The target was an anti-sigma factor antagonist from Nitrospira sp., possibly a single domain of the protein. Its site consisted of a strand near the N-terminus and the face of a neighbouring helix.

Target sequence: MVIETIDQGNGTIVLSFNGRCDFKARHAYQVALDQAFQKNPKLVIMDFAHVSYIDSAGLGLISLSHKKFSEKAMRLVIAAPSDPVKQILNLANMGKHVPICDSIAAAGQTAIPPR

The binder was a nanobody (VHH) that started as: QVQLVESGGGLVQAGDSLRLSCAASGRTSSLGSMAWFRQAPGKEREFVAAIALDVEVRYYADSVRGRFTISKDNAKNTVNLRMNSLKSEDTAIYYCAAIRRGKDLFSPRPSDYDYWGQGTQVTVSS

Co-folded model of the target and the binder:
């Protein structure tokens, strides 16, 4: 898992994920999310356009991030997942907690999720 | 007790590519991340890109997204910056910088960095 971060300078941080979102991704995921969180953003967009796979470990990582961000009223959104990854996210009902959008642009338009 | 030495700067034409390298020596196991900054004449030193040394996490300034790639070779304690599609506004002195472990790994502020190289000049002619 390679994670690339763009701080847009307007309270939005984009995290671009490349590879598999599984147990082996946990350290890179934790570093990227912790560094983004410490900047007190209004919105973090998790760009999933290049995520090839997600399993229960990856879902668990996202769920923990959701809990942490929601406690601080920070928005966390998933953008542009592939159809196979989107199906897994939908089966896990992830969109109920972390909004799932078709693009980074659409993710920038999302409402703040309820606490 | 960390020394950083940049290399690979030079004069190139707009549209060309260039690769900068930064070699770290000394107590390199104390480092958590390495970064590139640049300073154009009459401007303040500006963050370009950073990479964590223990994980595959990279940071880019929005101005270089998609054109510049930061990478590392941990066996050689080097960090590279590949600069594609160079523009005249990329002309600057490029500095390598590093942050020690246990601190925030990525910052746009030069004052947060513990170690600095001497810089390498990149000049892009149109």
């Amino acid at each position: 898992m390679v994670i690339e971060t763009i701080d847009q300078g307007n309270g939005t941080i984009v995290l671009s994920f490349n590879g598999r979102c599984d147990f082996k991704a946990r350290h890179a995921y934790q570093v990227a999310l912790d560094q983004a969180f410490q900047k007190n953003p209004k919105l973090v967009i998790m760009d999933f356009a290049h995520v090839s796979y997600i399993d229960s470990a990856g879902l668990g990582l996202i769920s923990l991030s959701h809990k942490k961000f929601s406690e601080k009223a920070m928005r966390l959104v998933i953008a542009a997942p592939s159809d196979p990854v989107k199906q897994i996210l939908n089966l896990a009902n992830m969109g109920k907690h972390v909004p799932i959008c078709d693009s980074i642009a659409a993710a920038g338009q999302t409402a703040i999720p309820p606490r | 007790q960390v020394q950083l030495v940049e290399s690979g700067g030079g004069l190139v034409q707009a549209g060309d590519s260039l690769r900068l390298s930064c070699a770290a020596s000394g107590r390199t196991s104390s480092l958590g991340s390495m970064a590139w900054f640049r300073q154009a004449p009459g401007k303040e030193r500006e963050f370009v890109a950073a990479i964590a040394l223990d994980v595959e996490v990279r940071y880019y300034a929005d101005s270089v997204r998609g054109r510049f790639t930061i990478s590392k070779d941990n066996a050689k304690n080097t960090v590279n910056l590949r600069m594609n599609s160079l523009k005249s506004e990329d002309t600057a002195i490029y500095y390598c910088a590093a942050i020690r472990r246990g601190k925030d790994l990525f910052s746009p502020r030069p004052s947060d960095y513990d170690y600095w190289g001497q810089g390498t000049q990149v000049t892009v002619s149109s």

All structures and binding effects described here were computed, not measured. Residues are numbered sequentially along each chain, not by an antibody scheme.

In the starting model, the binder's CDR2 loop and adjoining framework paired with the target strand through backbone hydrogen bonds, while two CDR2 valines and CDR3 met the helix. Each trial altered the current lead, the best design up to that point.

The first trial combined Val55→Gln, Arg58→Gln and Phe106→Tyr. Val55 had rested on target His27, Ala28 and Val31, Arg58 had formed a salt bridge with target Glu4, and Phe106 had met target Gln35 and Lys39. The variant came out far behind in the prediction. It could not be placed reliably on the target, leaving the cause unresolved.

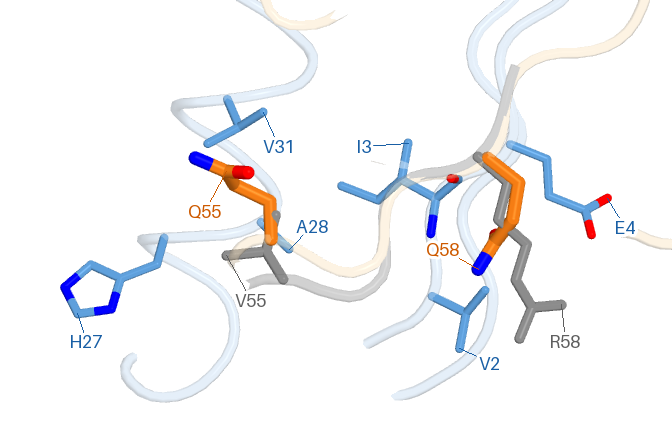
Val55→Gln and Arg58→Gln are overlaid on the earlier pose near target Glu4, His27 and Val31, with old side chains gray, new ones orange and target residues blue. These views use one predicted model apiece and draw its polar contacts as dashes; only those that persist from model to model count as bonds in the text.

Trial 2 made Glu56→Leu, at a residue that lay against target Val2 and shared a backbone hydrogen bond with Ile3. This was a poorer predicted binder, with no dependable pose. A hydrophobic neighbour was apparently not enough to make leucine suitable.

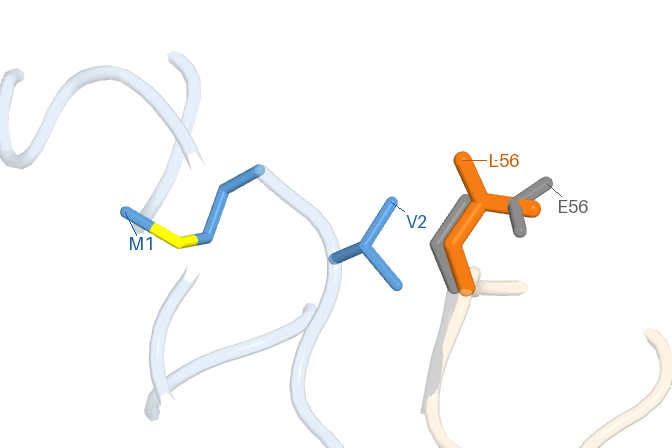
Glu56→Leu is shown beside target Met1 and Val2.

Trial 3 paired Ser33→Thr in CDR1 with Ala52→Pro in CDR2, where neither original residue touched the target consistently. The pair scored below the current lead, and its placement was uncertain. Proline restricts the backbone and threonine adds a branch, so either might have disturbed the loops indirectly.

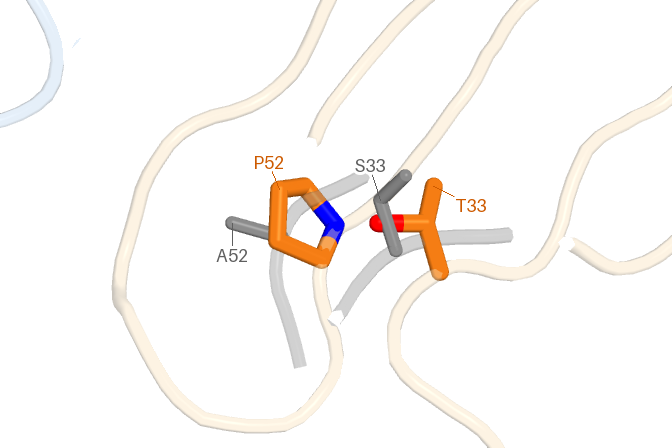
Ser33→Thr and Ala52→Pro are shown with no target residue close enough to draw.

Trial 4 introduced Arg58→Gly, Asp104→Asn and Phe106→Leu. Arg58 had bonded to the target strand, Asp104 had grazed target Gln35 and Gln38, and Phe106 had leaned on Gln35. The result was expected to be a much weaker binder. No trustworthy pose emerged, though a flexible glycine in the pairing segment or the missing aromatic ring could have contributed.

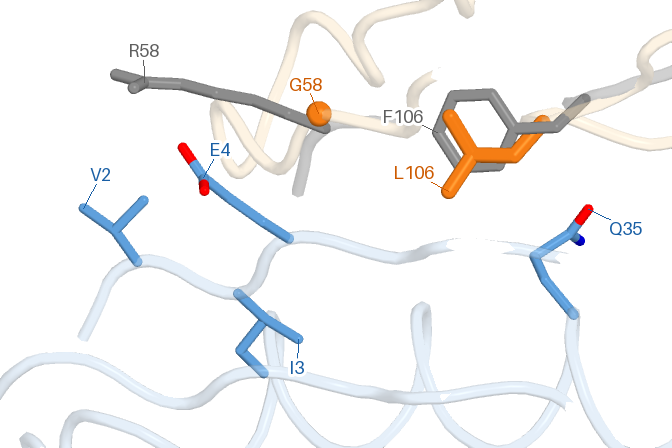
Arg58→Gly and Phe106→Leu are overlaid on the earlier pose near target Glu4 and Gln35.

In trial 5, Glu56→Asp shortened the side chain lying on target Val2. It came out ahead in the prediction and became the current lead. Asp56 kept the Val2 contact and the backbone bond to Ile3. Elsewhere, binder Tyr60 gained a hydrogen bond to target Glu4, and binder Asp62 left target Ile6. A small shift along the strand may explain the gain.

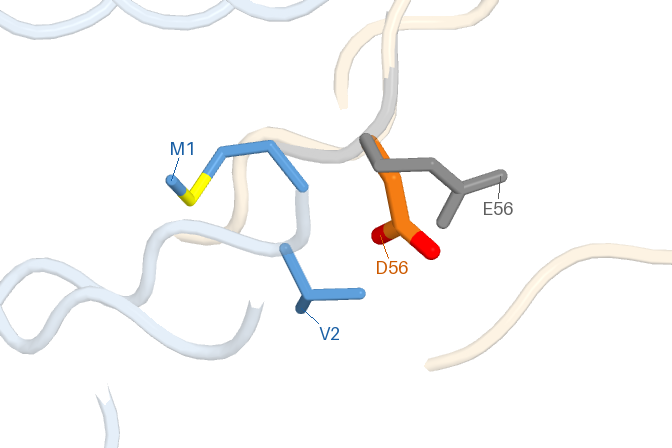
Glu56→Asp is shown beside target Met1 and Val2.

Trial 6 brought together Tyr59→Phe, Phe106→Trp and Pro108→Lys. In the current lead, Tyr59 touched target Thr5, Asp7 and Lys39 and hydrogen-bonded to Asp7. Phe106 lay on target Gln35 and made a backbone hydrogen bond to Lys39, which Pro108 only brushed. The variant was a far better predicted binder, and all three substitutions were carried forward.

Phe59 now sat against target Thr5 and Gln35, Trp106 covered Asp7 and Lys39 while keeping the backbone bond, and Lys108 reached Asp7. Binder Asp62 regained target Ile6, although the hydrogen bonds from Arg58 to target Thr5 and from Tyr60 to target Glu4 were lost. A broader ring and a positive charge near the acidic Asp7 plausibly helped, but no single substitution could be credited.

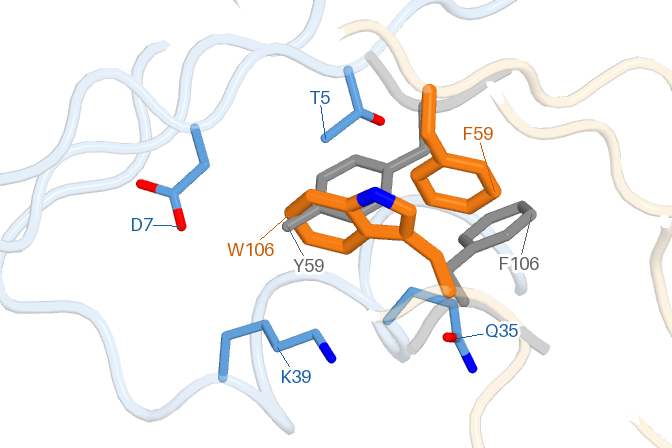
Tyr59→Phe and Phe106→Trp are shown with target Thr5, Asp7, Gln35 and Lys39.

Trial 7 coupled Val55→Ala, at the contact with target His27, Ala28 and Val31, with Asp56→Glu beside target Val2. It scored above the current lead and replaced it. Ala55 touched only Val31, Glu56 kept the same strand contacts, and binder Asp54 gained a backbone hydrogen bond to target His27. The smaller alanine may have let the loop settle against the helix, although it was not tested alone.

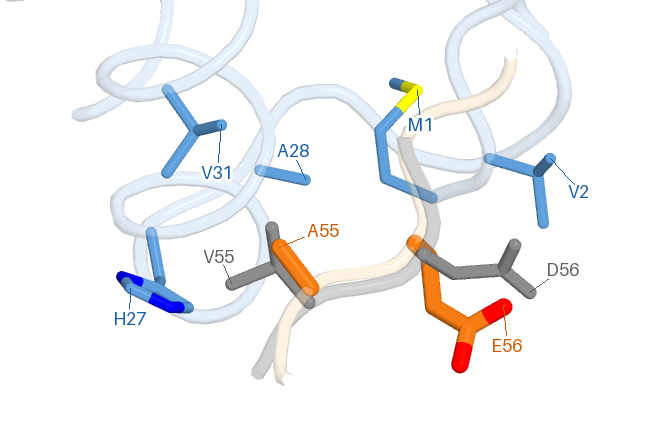
Asp56→Glu and Val55→Ala are shown with target Val2, His27, Ala28 and Val31.

Trial 8 tested Ala55→Asn, Arg58→Ala and Ser107→Glu. Ala55 had touched target Val31, Arg58 had lain across target Val2 and Glu4, and Ser107 had skimmed target Lys39. The prediction put this variant far behind and gave it no reliable placement. A polar asparagine facing Val31 was one of several possible liabilities.

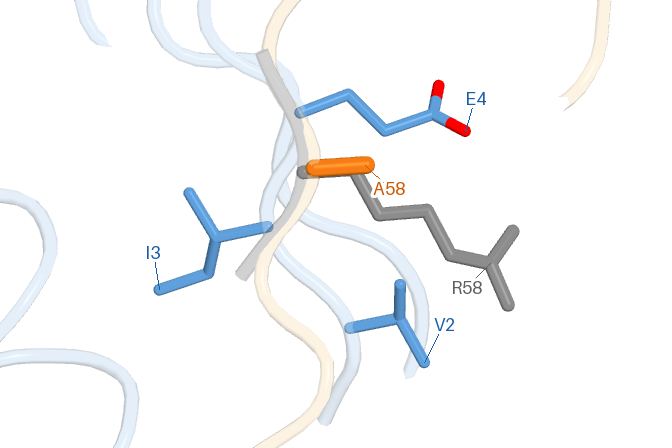
Arg58→Ala is overlaid on the earlier pose beside target Val2, Ile3 and Glu4.

Trial 9, Asp54→Glu, lengthened the residue whose backbone bonded to target His27. It scored about level with the current lead and was not kept. Glu54 made the same bond, which presumably depended little on side-chain length.

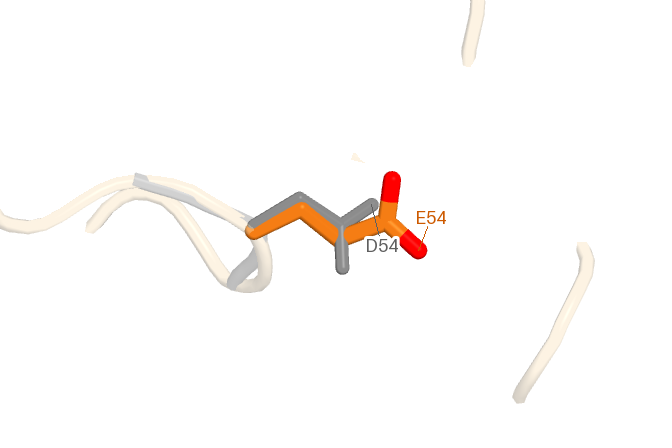
Asp54→Glu is shown with no target residue near enough to draw.

Trial 10 made Arg58→Asn, replacing the side chain that touched target Val2 and formed the salt bridge with Glu4. Predicted binding was essentially unchanged, and arginine stayed. Asn58 lost those contacts but retained backbone bonds to target Ile3 and Thr5, suggesting that strand pairing mattered more here than the charge pair.

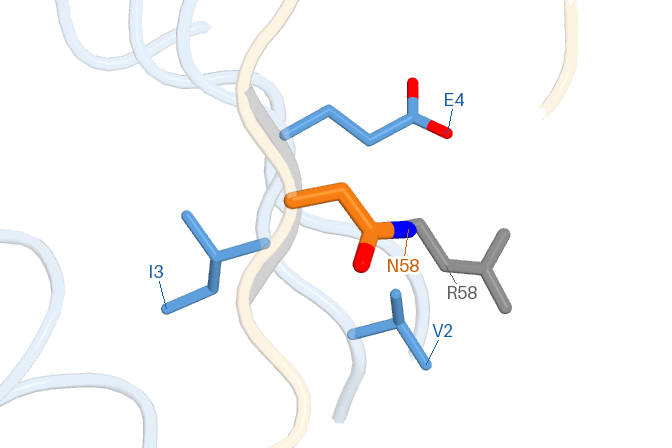
Arg58→Asn is shown beside target Val2, Ile3 and Glu4.

Trial 11 repeated Arg58→Asn together with Val57→Leu, at a valine nestled among target Ala28, Val31 and Ala32. This was a much poorer predicted binder. Leu57 exchanged Ala32 for target Ile3, and binder Asp62 picked up target Gln8, but binder Asp54, Ala55 and Phe59 all lost their helix contacts. Since Asn58 alone had been neutral, the larger leucine probably displaced the loop, though a joint effect remained possible.

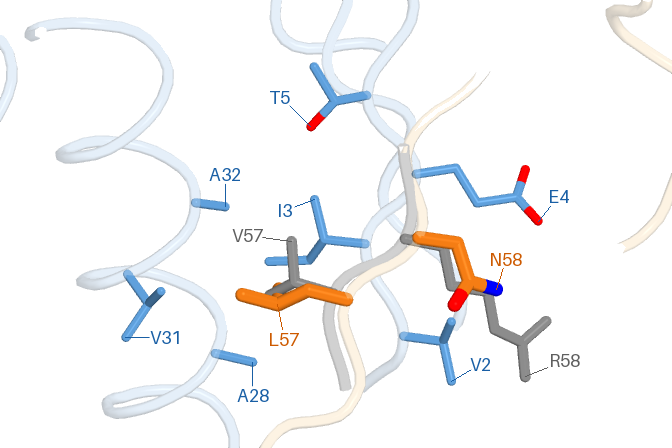
Val57→Leu and Arg58→Asn are shown with target Ile3, Glu4, Ala28, Val31 and Ala32.

In trial 12, Arg58→Tyr put a ring where arginine had lain over target Val2 and Glu4. It scored far below the current lead. Tyr58 kept the packing and backbone bonds and lost the salt bridge. Asparagine had given up that bridge without penalty, so the contacts did not explain the drop.

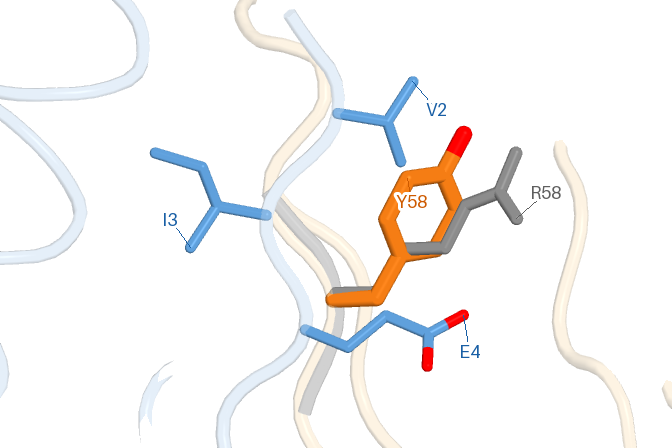
Arg58→Tyr is shown beside target Val2, Ile3 and Glu4.

Trial 13 combined Phe59→Tyr, Asp104→Tyr and Trp106→Phe. Phe59 had contacted target Thr5 and Gln35, Asp104 had lightly met the helix, and Trp106 had covered target Asp7 and Lys39. The variant was expected to bind much more weakly, and its pose was unresolved. Undoing two substitutions from trial 6 may have hurt, but their effect could not be separated from that of Tyr104.

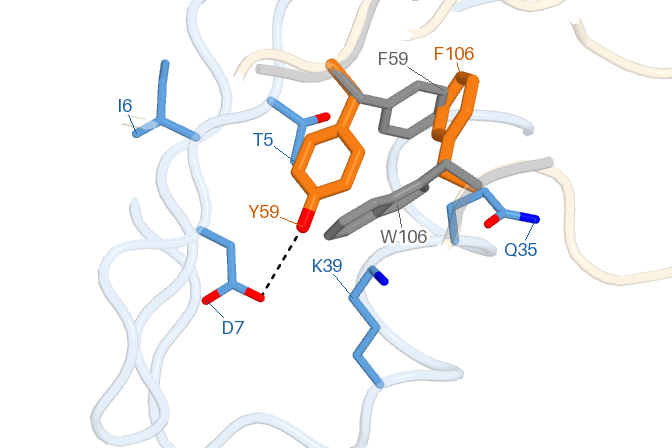
Phe59→Tyr and Trp106→Phe are shown with target Thr5, Asp7, Gln35 and Lys39.

Trial 14 made Ala55→Val, facing target Val31, and Phe59→Tyr, facing target Thr5 and Gln35. The pair came out far behind in the prediction. Tyr59 kept the same partners, while Val55 added target His27 and binder Asp54 lost its bond to that histidine. Valine may have crowded the loop, or the tyrosine hydroxyl may have been poorly accommodated.

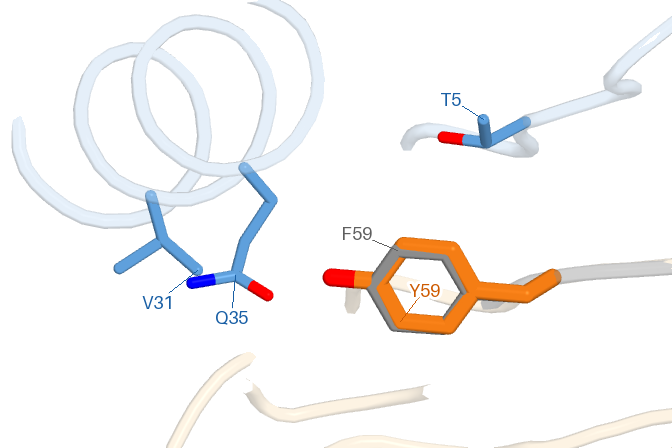
Phe59→Tyr is shown with target Thr5, Val31 and Gln35.

Trial 15 joined Asp54→Asn with Leu105→Arg. Both original residues made backbone hydrogen bonds, Asp54 to target His27 and Leu105 to target Gln35, against which it also rested. A far weaker binder was predicted. Asn54 kept its bond, whereas Arg105 lost its own, although it and binder Trp106 both touched Gln35. That pointed tentatively to position 105, without excluding the lost charge at 54.

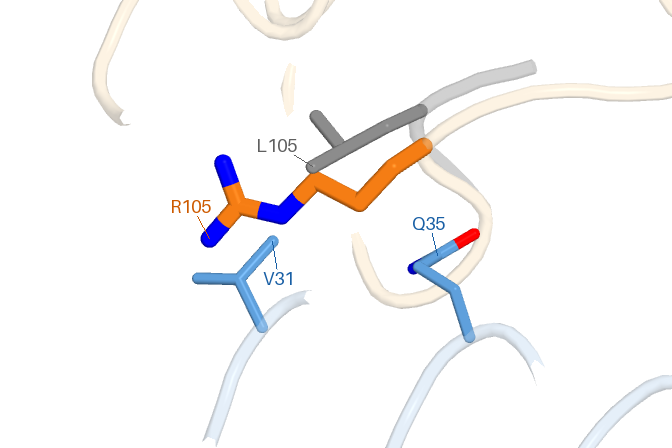
Leu105→Arg is shown with target Val31 and Gln35.

Trial 16, Trp106→Arg, replaced the ring spanning target Asp7 and Lys39. The variant scored far below the current lead and had no credible pose. Arginine might in principle have paired with Asp7, but it probably could not replace the broad aromatic surface, and Lys39 may have repelled it.

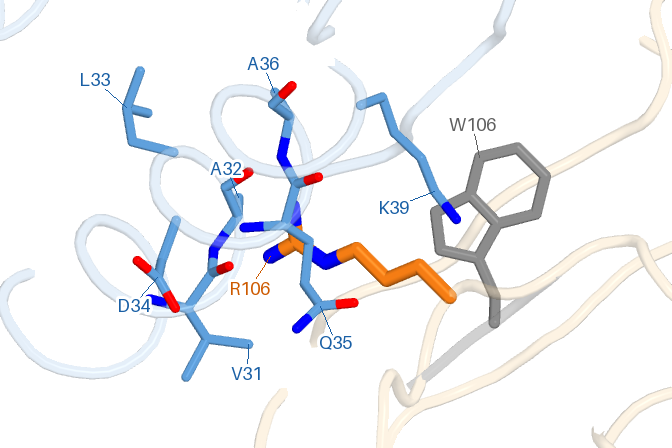
Trp106→Arg is overlaid on the earlier pose near target Ala32, Gln35, Ala36 and Lys39.

In trial 17, Ser107→Trp enlarged a residue that had scarcely reached target Lys39. It proved a much poorer predicted binder. Trp107 gained packing against target Asp7 and Lys39, so the contacts alone did not account for the result. Its bulk may have strained a loop in which Trp106 already occupied that patch.

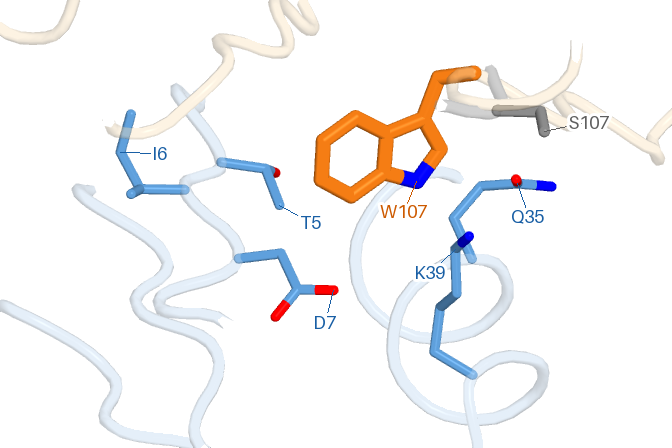
Ser107→Trp is shown with target Thr5, Asp7, Gln35 and Lys39.

Trial 18 applied Ala55→Val, Phe59→Tyr and Lys108→Pro. Ala55 had met target Val31, Phe59 had met target Thr5 and Gln35, and Lys108 had formed a salt bridge with target Asp7. This variant fell far behind in the prediction. Val55 spread onto target His27 and Ala28, but binder Asp54 lost its His27 bond, Tyr59 left Gln35, and Pro108 made no lasting contact. Trp106 was still present, so it apparently could not sustain the gains by itself.

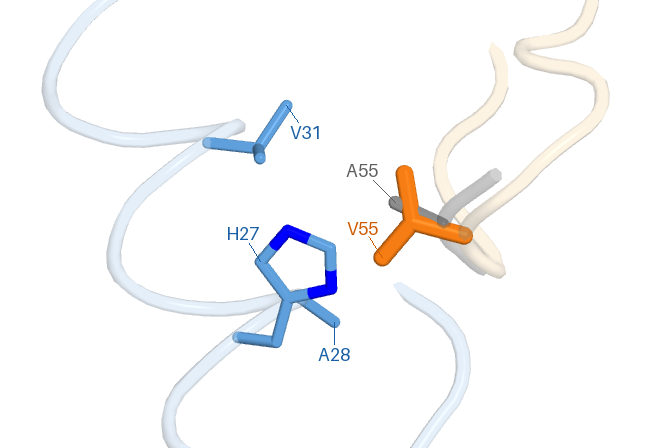
Ala55→Val is shown with target His27, Ala28 and Val31.

The best design overall came from trial 7 and differed from the start by Val55→Ala, Tyr59→Phe, Phe106→Trp and Pro108→Lys. It was a far better predicted binder than the starting nanobody, with a confidently modelled interface.

Final sequence: QVQLVESGGGLVQAGDSLRLSCAASGRTSSLGSMAWFRQAPGKEREFVAAIALDAEVRFYADSVRGRFTISKDNAKNTVNLRMNSLKSEDTAIYYCAAIRRGKDLWSKRPSDYDYWGQGTQVTVSS

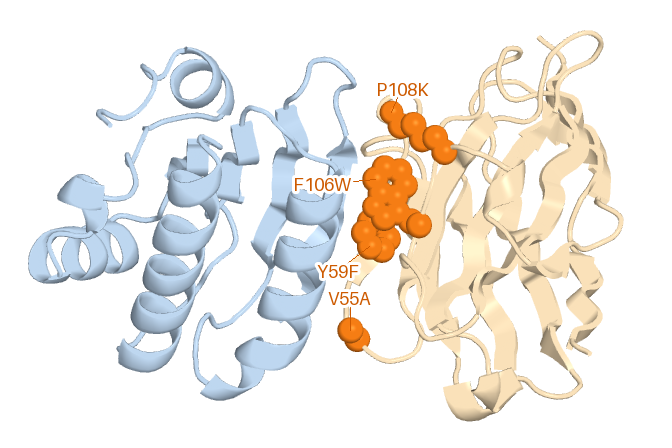
The whole final complex is shown with the target pale blue, the binder pale orange and the side chains that differ from the start as orange spheres.

The predictions favored a binder whose backbone at positions 56, 58 and 60 paired with target Ile3 and Thr5, with framework Asp62 and Arg65 resting on target Ile6. Position 56 suited an acidic residue, with Asp ahead of Glu in the only direct comparison, and position 58 accepted Arg or Asn. Against the helix, they favored compact side chains, Ala55 and Val57, along with backbone bonds from Asp or Glu at 54 and from Leu105. Around target Thr5, Asp7, Gln35 and Lys39, the preferred set was two aromatics and a positive charge: Phe59, Trp106 and Lys108.

The clearest choices to avoid were Leu56, Tyr58, Arg106 and Trp107. On evidence from combined substitutions, the predictions also disfavored Leu57, Arg105 with Asn54, and Val55 with Tyr59.